# Mutating a nanobody against a glutaredoxin domain-containing protein

The nanobody covered a surface of this glutaredoxin domain-containing protein made mostly of β-strands, bordered by loops and helices. Hydrophobic side chains lay there among acidic and basic ones.

Target sequence: MTKPIKVKMFTKTVCPTCKIAKHQLSFLPVDVDIEEINIETSDEIFTATVIDTDFGGHKSKDFNAQDYLTDVLESMSTPTFEFESGRIVRGFEMGEIAEELGL

Starting nanobody: QVQLVQSGGGLVQAGGSLRLSCAASVRHIQFGVMGWYRQAPGKQRELVADISSRGITNYADSGKGRFTISRDNAKNTVYLQMNRLKPEDTAVYYCHAIIAGVWGKPAWGQGTQVTVSS

A model of the two together, with the target as the first chain:
């Protein structure tokens, strides 16, 4: 068995493009494990490394889903895809997604 | 697999300048933090400078006012301009980067020797 490729998909409650994306991705010949995160309703906390301007070096900072999308992923789009590799695809860009999936 | 490839460095007389460069092997990965550390013989590796994807910088006191960090996000490349170099700046300089987001892991460059002669 091959491991599914892990991806976080950031969505909104009303997101027609998100619905289209999930549908089209389900036809791909690659097993994708999509974790959907609705930025309006999710209570998940996202921890990322930021520069520590007070003490130097780095520190961990917690973000709610909305701030994570805008401040860490630097995206104004839903859907936005964060792949385990670190690739971020902003909007439903099938060409970039296919490239990441090796298609 | 992300590799950081460094260039620059070498031997320079005190008072001179060097520019270090470090490029990621892939351009589609977003790095939240890129920067430089250095390690002199017998000493611990220490931060020199960091820069965020948004251009927020952080400098260690030892190089403040003499060193300038910059990055080109389109090329996934970070630079360190070192001016008015001193013998105590002699060290192996390591490029450092952290992938943005929750899956972020640190990545390190291969190191480059900087030697400052009096």
């Amino acid at each position: 068995m091959t491991k599914p490729i892990k991806v976080k998909m950031f969505t909104k409650t009303v997101c027609p493009t998100c619905k289209i994306a999930k549908h089209q991705l389900s036809f791909l010949p690659v097993d994708v494990d999509i974790e959907e995160i609705n930025i309006e309703t999710s209570d998940e906390i996202f921890t990322a490394t930021v520069i520590d301007t007070d003490f130097g070096g780095h520190k961990s900072k917690d973000f709610n889903a909305q701030d994570y999308l805008t401040d860490v992923l630097e995206s104004m789009s839903t859907p936005t895809f964060e792949f385990e590799s670190g690739r971020i695809v902003r909007g439903f860009e099938m060409g970039e997604i296919a490239e990441e999936l090796g298609l | 697999q992300v590799q950081l490839v460094q260039s620059g460095g070498g031997l320079v007389q005190a008072g001179g300048s060097l520019r270090l460069s470090c490029a990621a092997s892939v351009r589609h990965i977003q790095f939240g933090v890129m920067g430089w550390y250095r390690q002199a013989p017998g000493k611990q590796r220490e931060l020199v400078a960091d820069i965020s994807s948004r251009g927020i910088t952080n400098y260690a006191d030892s190089g403040k006012g003499r060193f300038t960090i910059s990055r080109d996000n389109a090329k996934n490349t970070v630079y360190l301009q070192m001016n008015r170099l001193k013998p105590e700046d002699t060290a192996v300089y390591y490029c450092h980067a952290i992938i943005a987001g929750v899956w972020g892991k640190p990545a390190w460059g291969q190191g480059t020797q900087v030697t400052v002669s009096s």

All structures and binding effects described here were computed, and none was measured. Residues are numbered sequentially along each chain, without an antibody numbering scheme. Each round was compared with the baseline, the best design up to that point.

## Round 1: I98L

I98L, in CDR3, was predicted to be strongly deleterious. Ile98 had packed against target Thr49 and His58, but the leucine variant could not be placed reliably. Leucine is the same size and branches farther from the backbone, suggesting that shape mattered here beyond hydrophobicity.

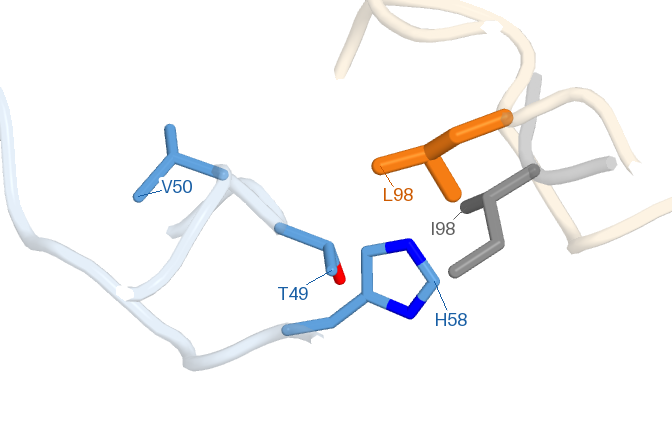
I98L near target Thr49, Val50 and His58, with the old side chain gray, the new one orange and target residues blue. Throughout, dashed lines are the polar contacts of just the one model drawn; the text follows the consensus of the predictions, so the two can differ.

## Round 2: I56N/I98Q/V102F/W103F

I56N/I98Q/V102F/W103F was expected to hurt badly. Ile56 had been peripheral, but Val102 had rested on target Lys8, Phe46 and Tyr68, and Trp103 on Lys6 to Lys8 and Glu82 to Glu84. Resizing both while making position 98 polar may have spoiled CDR3 packing, though no mutation could be singled out.

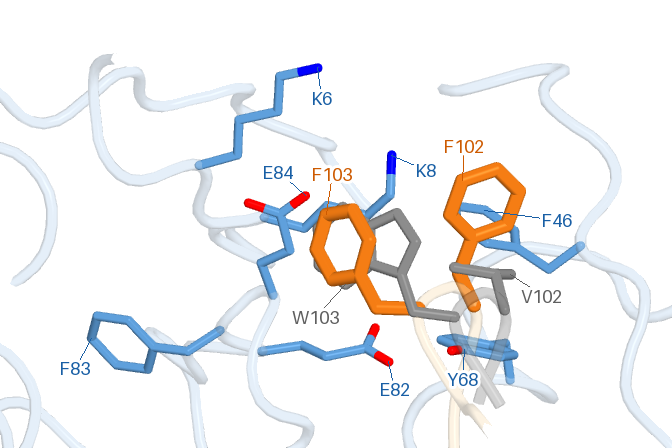
W103F and V102F with target Lys6, Lys8, Phe46, Tyr68 and Glu82 to Glu84.

## Round 3: A100G

The prediction for A100G was severely deleterious. Ala100 had only grazed target Val72 and Glu82, so contacts explained little. Glycine's flexibility may have loosened CDR3.

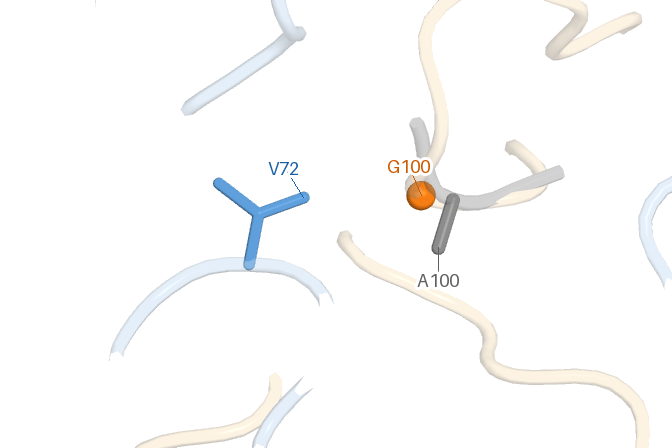
A100G beside target Val72.

## Round 4: V102E

V102E was expected to help and became the baseline. The glutamate kept valine's packing on target Lys8 and Phe46 and its backbone hydrogen bond to Tyr68. It added a salt bridge to Lys8 and a hydrogen bond to the Thr47 backbone, which plausibly outweighed repulsion from the target's nearby Glu44.

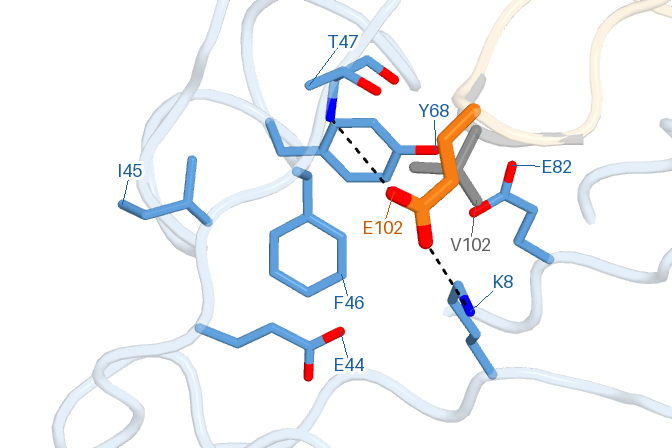
V102E among target Lys8, Glu44, Phe46, Thr47 and Tyr68.

## Round 5: G101F

G101F was predicted to hurt greatly. Gly101 had lightly brushed target Thr47, Ala48, Tyr68, Val72 and Glu82. So enclosed a position probably had no room for a ring, and no dependable complex emerged.

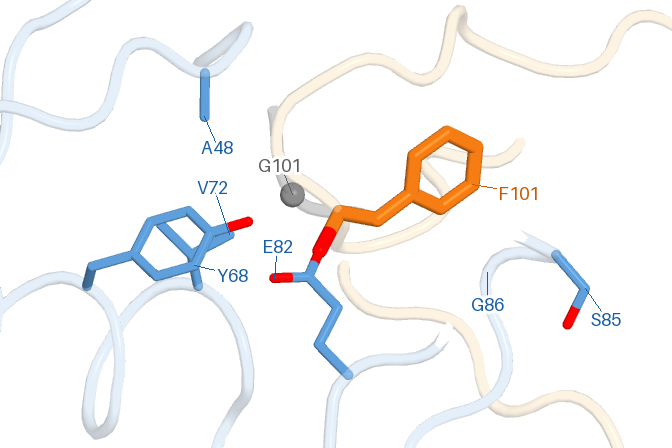
G101F with target Ala48, Tyr68, Val72 and Glu82.

## Round 6: I29V

In CDR1, I29V was predicted to be neutral and was not kept. The shorter side chain still packed on target Gly86 but lost Arg87. A new backbone hydrogen bond between binder Gln30 and target Gly86 may have compensated.

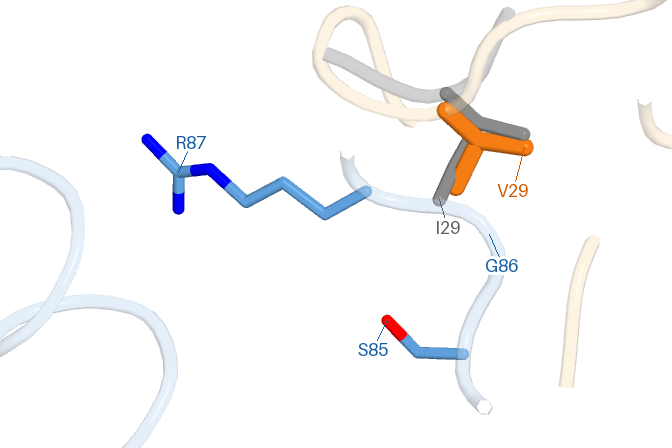
I29V next to target Ser85, Gly86 and Arg87.

## Round 7: V33D/S53R/R54G/N58D

A large, deleterious effect was predicted for V33D/S53R/R54G/N58D. Val33 had packed on target Val50, Ile51 and His58, an awkward setting for a charge. Ser53 and Arg54 had hydrogen-bonded to target Glu74 and the Thr70 backbone, respectively, while Asn58 had made only slight contact. Their separate effects remained unknown.

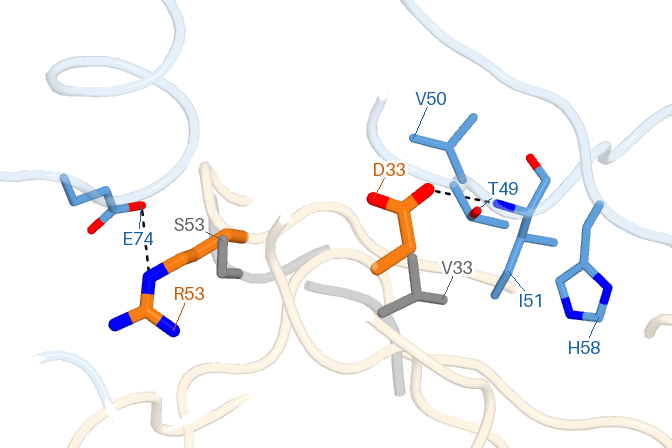
V33D and S53R with target Val50, Ile51, His58 and Glu74.

## Round 8: H96L

H96L was predicted to be beneficial and joined the baseline. Both residues hardly reached target His58, so the effect was probably indirect. Binder Leu47 and Asp50 gained packing on target Gly56 and Gly57, and binder Asn58 bonded to the target's Asp52 backbone. Hydrogen bonds from binder Gln30 to target Glu74 and binder Asp50 to target His58 disappeared.

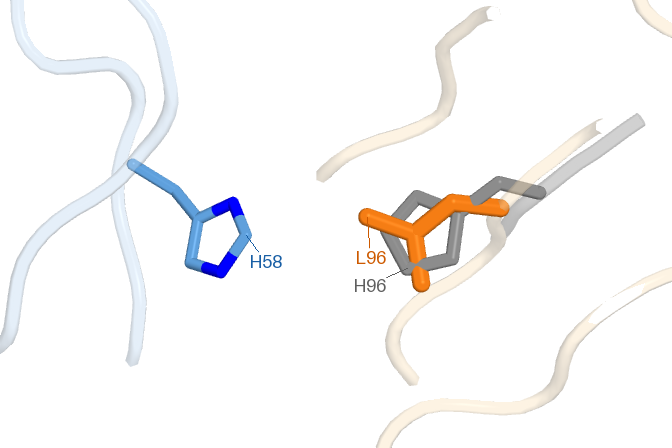
H96L near target His58.

## Round 9: Q30E

Q30E was expected to make little difference, and the baseline stood. Packing on target Ile88 persisted, and the hydrogen bond to Arg90 became a salt bridge, but the bond to the Val72 backbone was lost. Binder Tyr37 also gained a hydrogen bond to target His58. The changes apparently balanced.

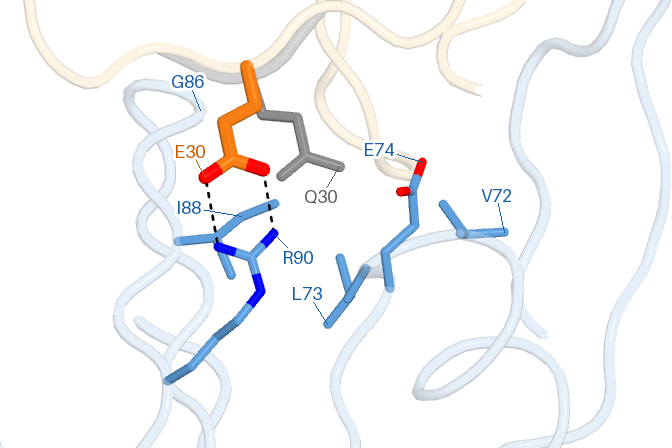
Q30E with target Val72, Ile88 and Arg90.

## Round 10: V33Y/L96Y/I98V/E102K

V33Y/L96Y/I98V/E102K was expected to hurt substantially. Lysine replaced the salt-bridge partner of target Lys8 with a like charge. Around target His58, the binder acquired bulky tyrosines and a shortened residue 98. Either repulsion or poor fit could explain why the model found no convincing arrangement.

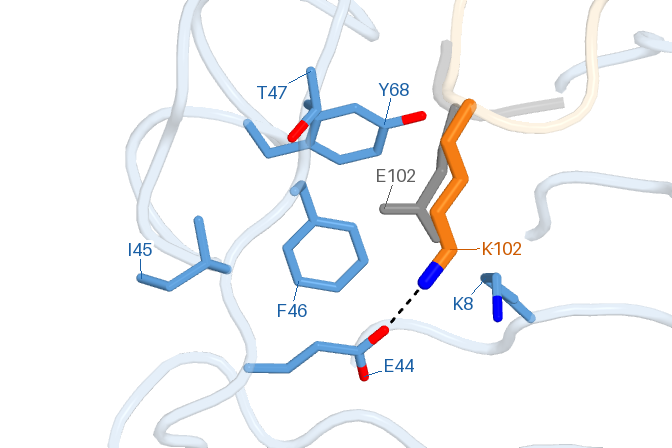
E102K among target Lys8, Glu44, Phe46, Thr47 and Tyr68.

## Round 11: I29V/Q30E/I99G/E102V

I29V/Q30E/I99G/E102V was expected to help, and all four mutations entered the baseline. Val29 packed on target Gly86, while Glu30 bonded to it backbone to backbone and formed a salt bridge with Arg90. Gly99 gave up isoleucine's contact with Gly86. The restored Val102 lost the Lys8 salt bridge but shed the like charge near Glu44 and added a backbone bond to Glu82. Binder His28 gained a hydrogen bond to target Glu99.

I29V and Q30E had each looked neutral on earlier baselines, but the source of the combined gain could not be isolated.

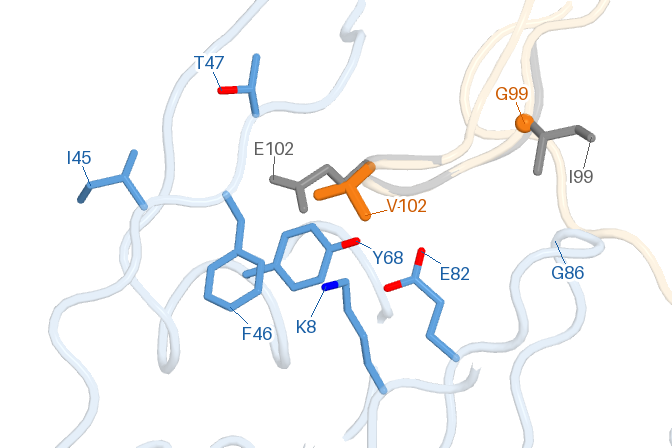
E102V and I99G with target Lys8, Phe46, Tyr68, Glu82 and Gly86.

## Round 12: H28R/R54S/A100G/V102R

H28R/R54S/A100G/V102R came out as strongly deleterious in the prediction. Serine could not preserve Arg54's salt bridge to target Glu74, and the new arginines replaced residues that had packed on the target's positively charged Arg87 and Lys8. A100G, already unfavorable alone, might have sufficed.

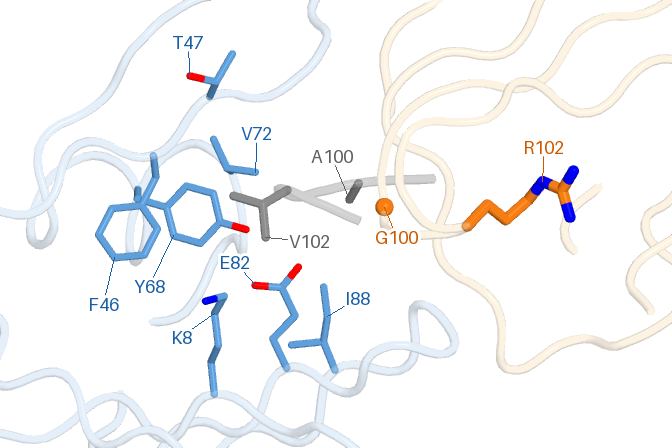
V102R and A100G, laid onto the baseline pose, with target Lys8, Phe46, Tyr68, Val72 and Glu82.

## Round 13: L96G

L96G was expected to do considerable harm. Leu96's faint contact with target His58 could not account for this. Since histidine and leucine both allowed a modelled complex, a side chain here may have supported the nanobody's own structure.

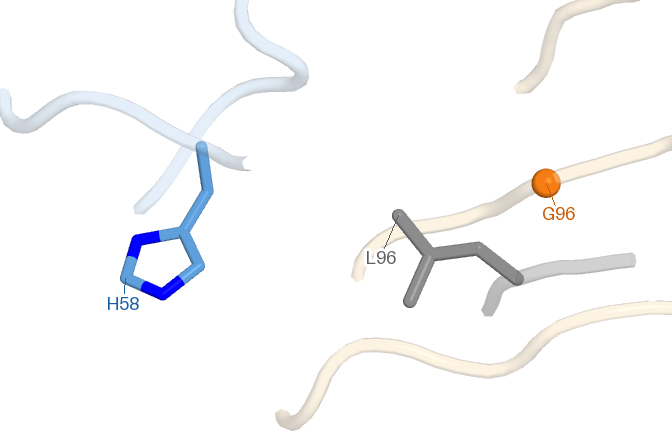
L96G near target His58.

## Round 14: G101Y

For G101Y, the predicted effect was heavily deleterious. Like phenylalanine, tyrosine probably crowded the space beside target Ala48, Tyr68 and Val72, and its hydroxyl offered no rescue.

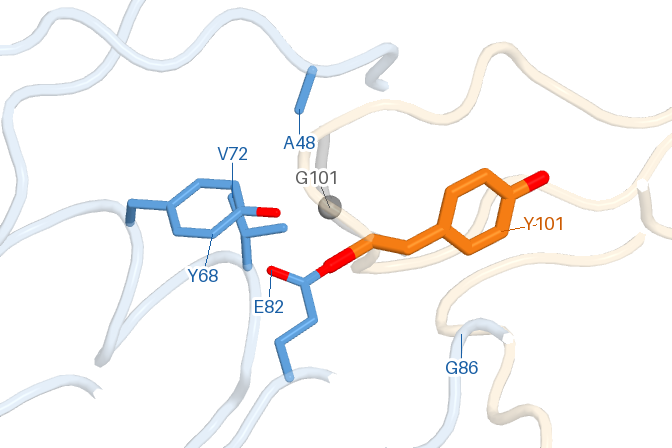
G101Y with target Ala48, Tyr68, Val72 and Glu82.

## Round 15: V29A/E30Y/R54N/W103K

V29A/E30Y/R54N/W103K was predicted to hurt severely. It trimmed the side chain on target Gly86, removed the charges paired with Arg90 and Glu74, and replaced Trp103's broad ring with a positive charge near target Lys6 and Lys8. Any of these could have contributed.

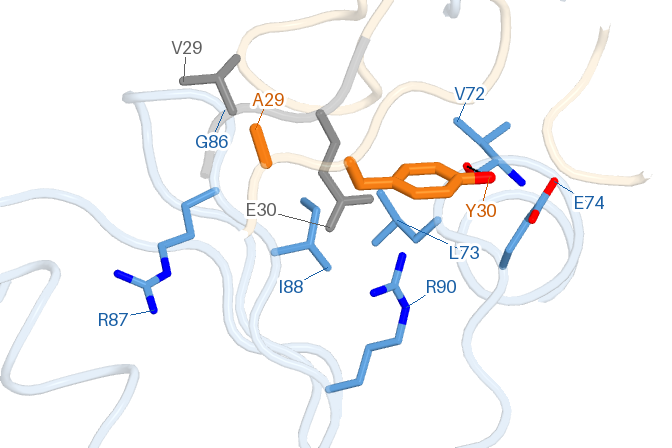
E30Y and V29A with target Gly86, Arg87, Ile88 and Arg90.

## Round 16: D50R/I51L/R54H/A100P

D50R/I51L/R54H/A100P was predicted to be highly deleterious. Asp50 had packed on target Ile51 and Gly57, where arginine might not fit, while the binder's own Ile51 had made little contact. Histidine probably weakened the pairing with target Glu74, and proline may have distorted CDR3. These causes could not be separated.

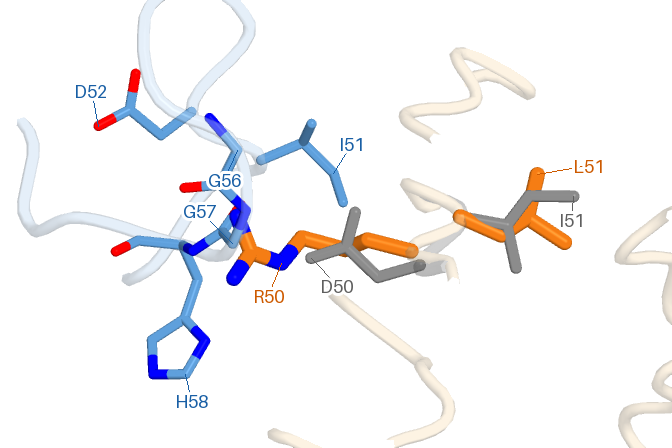
D50R and I51L, laid onto the baseline pose, with target Ile51, Asp52, Gly56, Gly57 and His58.

## The final design

The best design came from round 11 and differed from the start by I29V/Q30E/H96L/I99G. Its interface was modelled with confidence, and it was predicted to bind far better than the starting nanobody.

Final nanobody: QVQLVQSGGGLVQAGGSLRLSCAASVRHVEFGVMGWYRQAPGKQRELVADISSRGITNYADSGKGRFTISRDNAKNTVYLQMNRLKPEDTAVYYCLAIGAGVWGKPAWGQGTQVTVSS

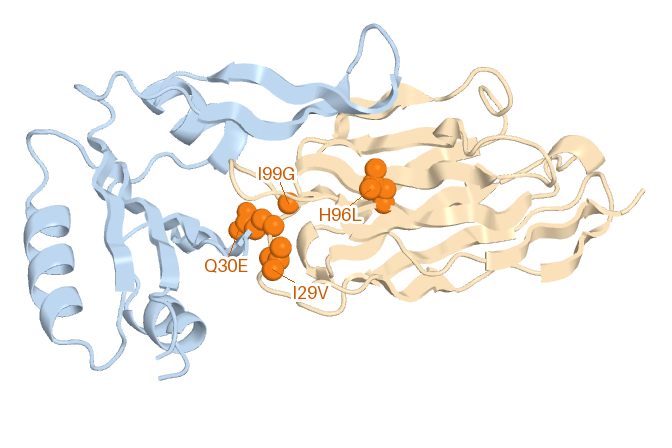
The final complex, with the target pale blue, the binder pale orange and side chains that differ from the start as orange spheres.

## What this target wants from a binder

The predictions favored close CDR3 packing: Ile98 against target Thr49 and His58, Trp103 across Lys6 to Lys8 and Glu82 to Glu84, and valine or glutamate at 102, beside Lys8 and Phe46 with a backbone bond to Tyr68. Alanine suited position 100, glycine 101 and leucine 96, despite their slight contacts.

Elsewhere, the favored design set hydrophobic Val33 on target Thr49 to Ile51 and Val29 on Gly86, with Leu47, Asp50 and Asn58 around target Gly56 and Gly57. Glu30 complemented target Arg90, while Ser53 and Arg54 engaged Glu74. Several of these residues were never mutated alone, so their individual importance remained uncertain.

The clearest predicted liabilities were leucine at 98, glycine at 96 or 100, and aromatic rings at 101. Positive charges at 102 or 103 and replacements of Arg54 also looked risky, though they appeared only in combinations.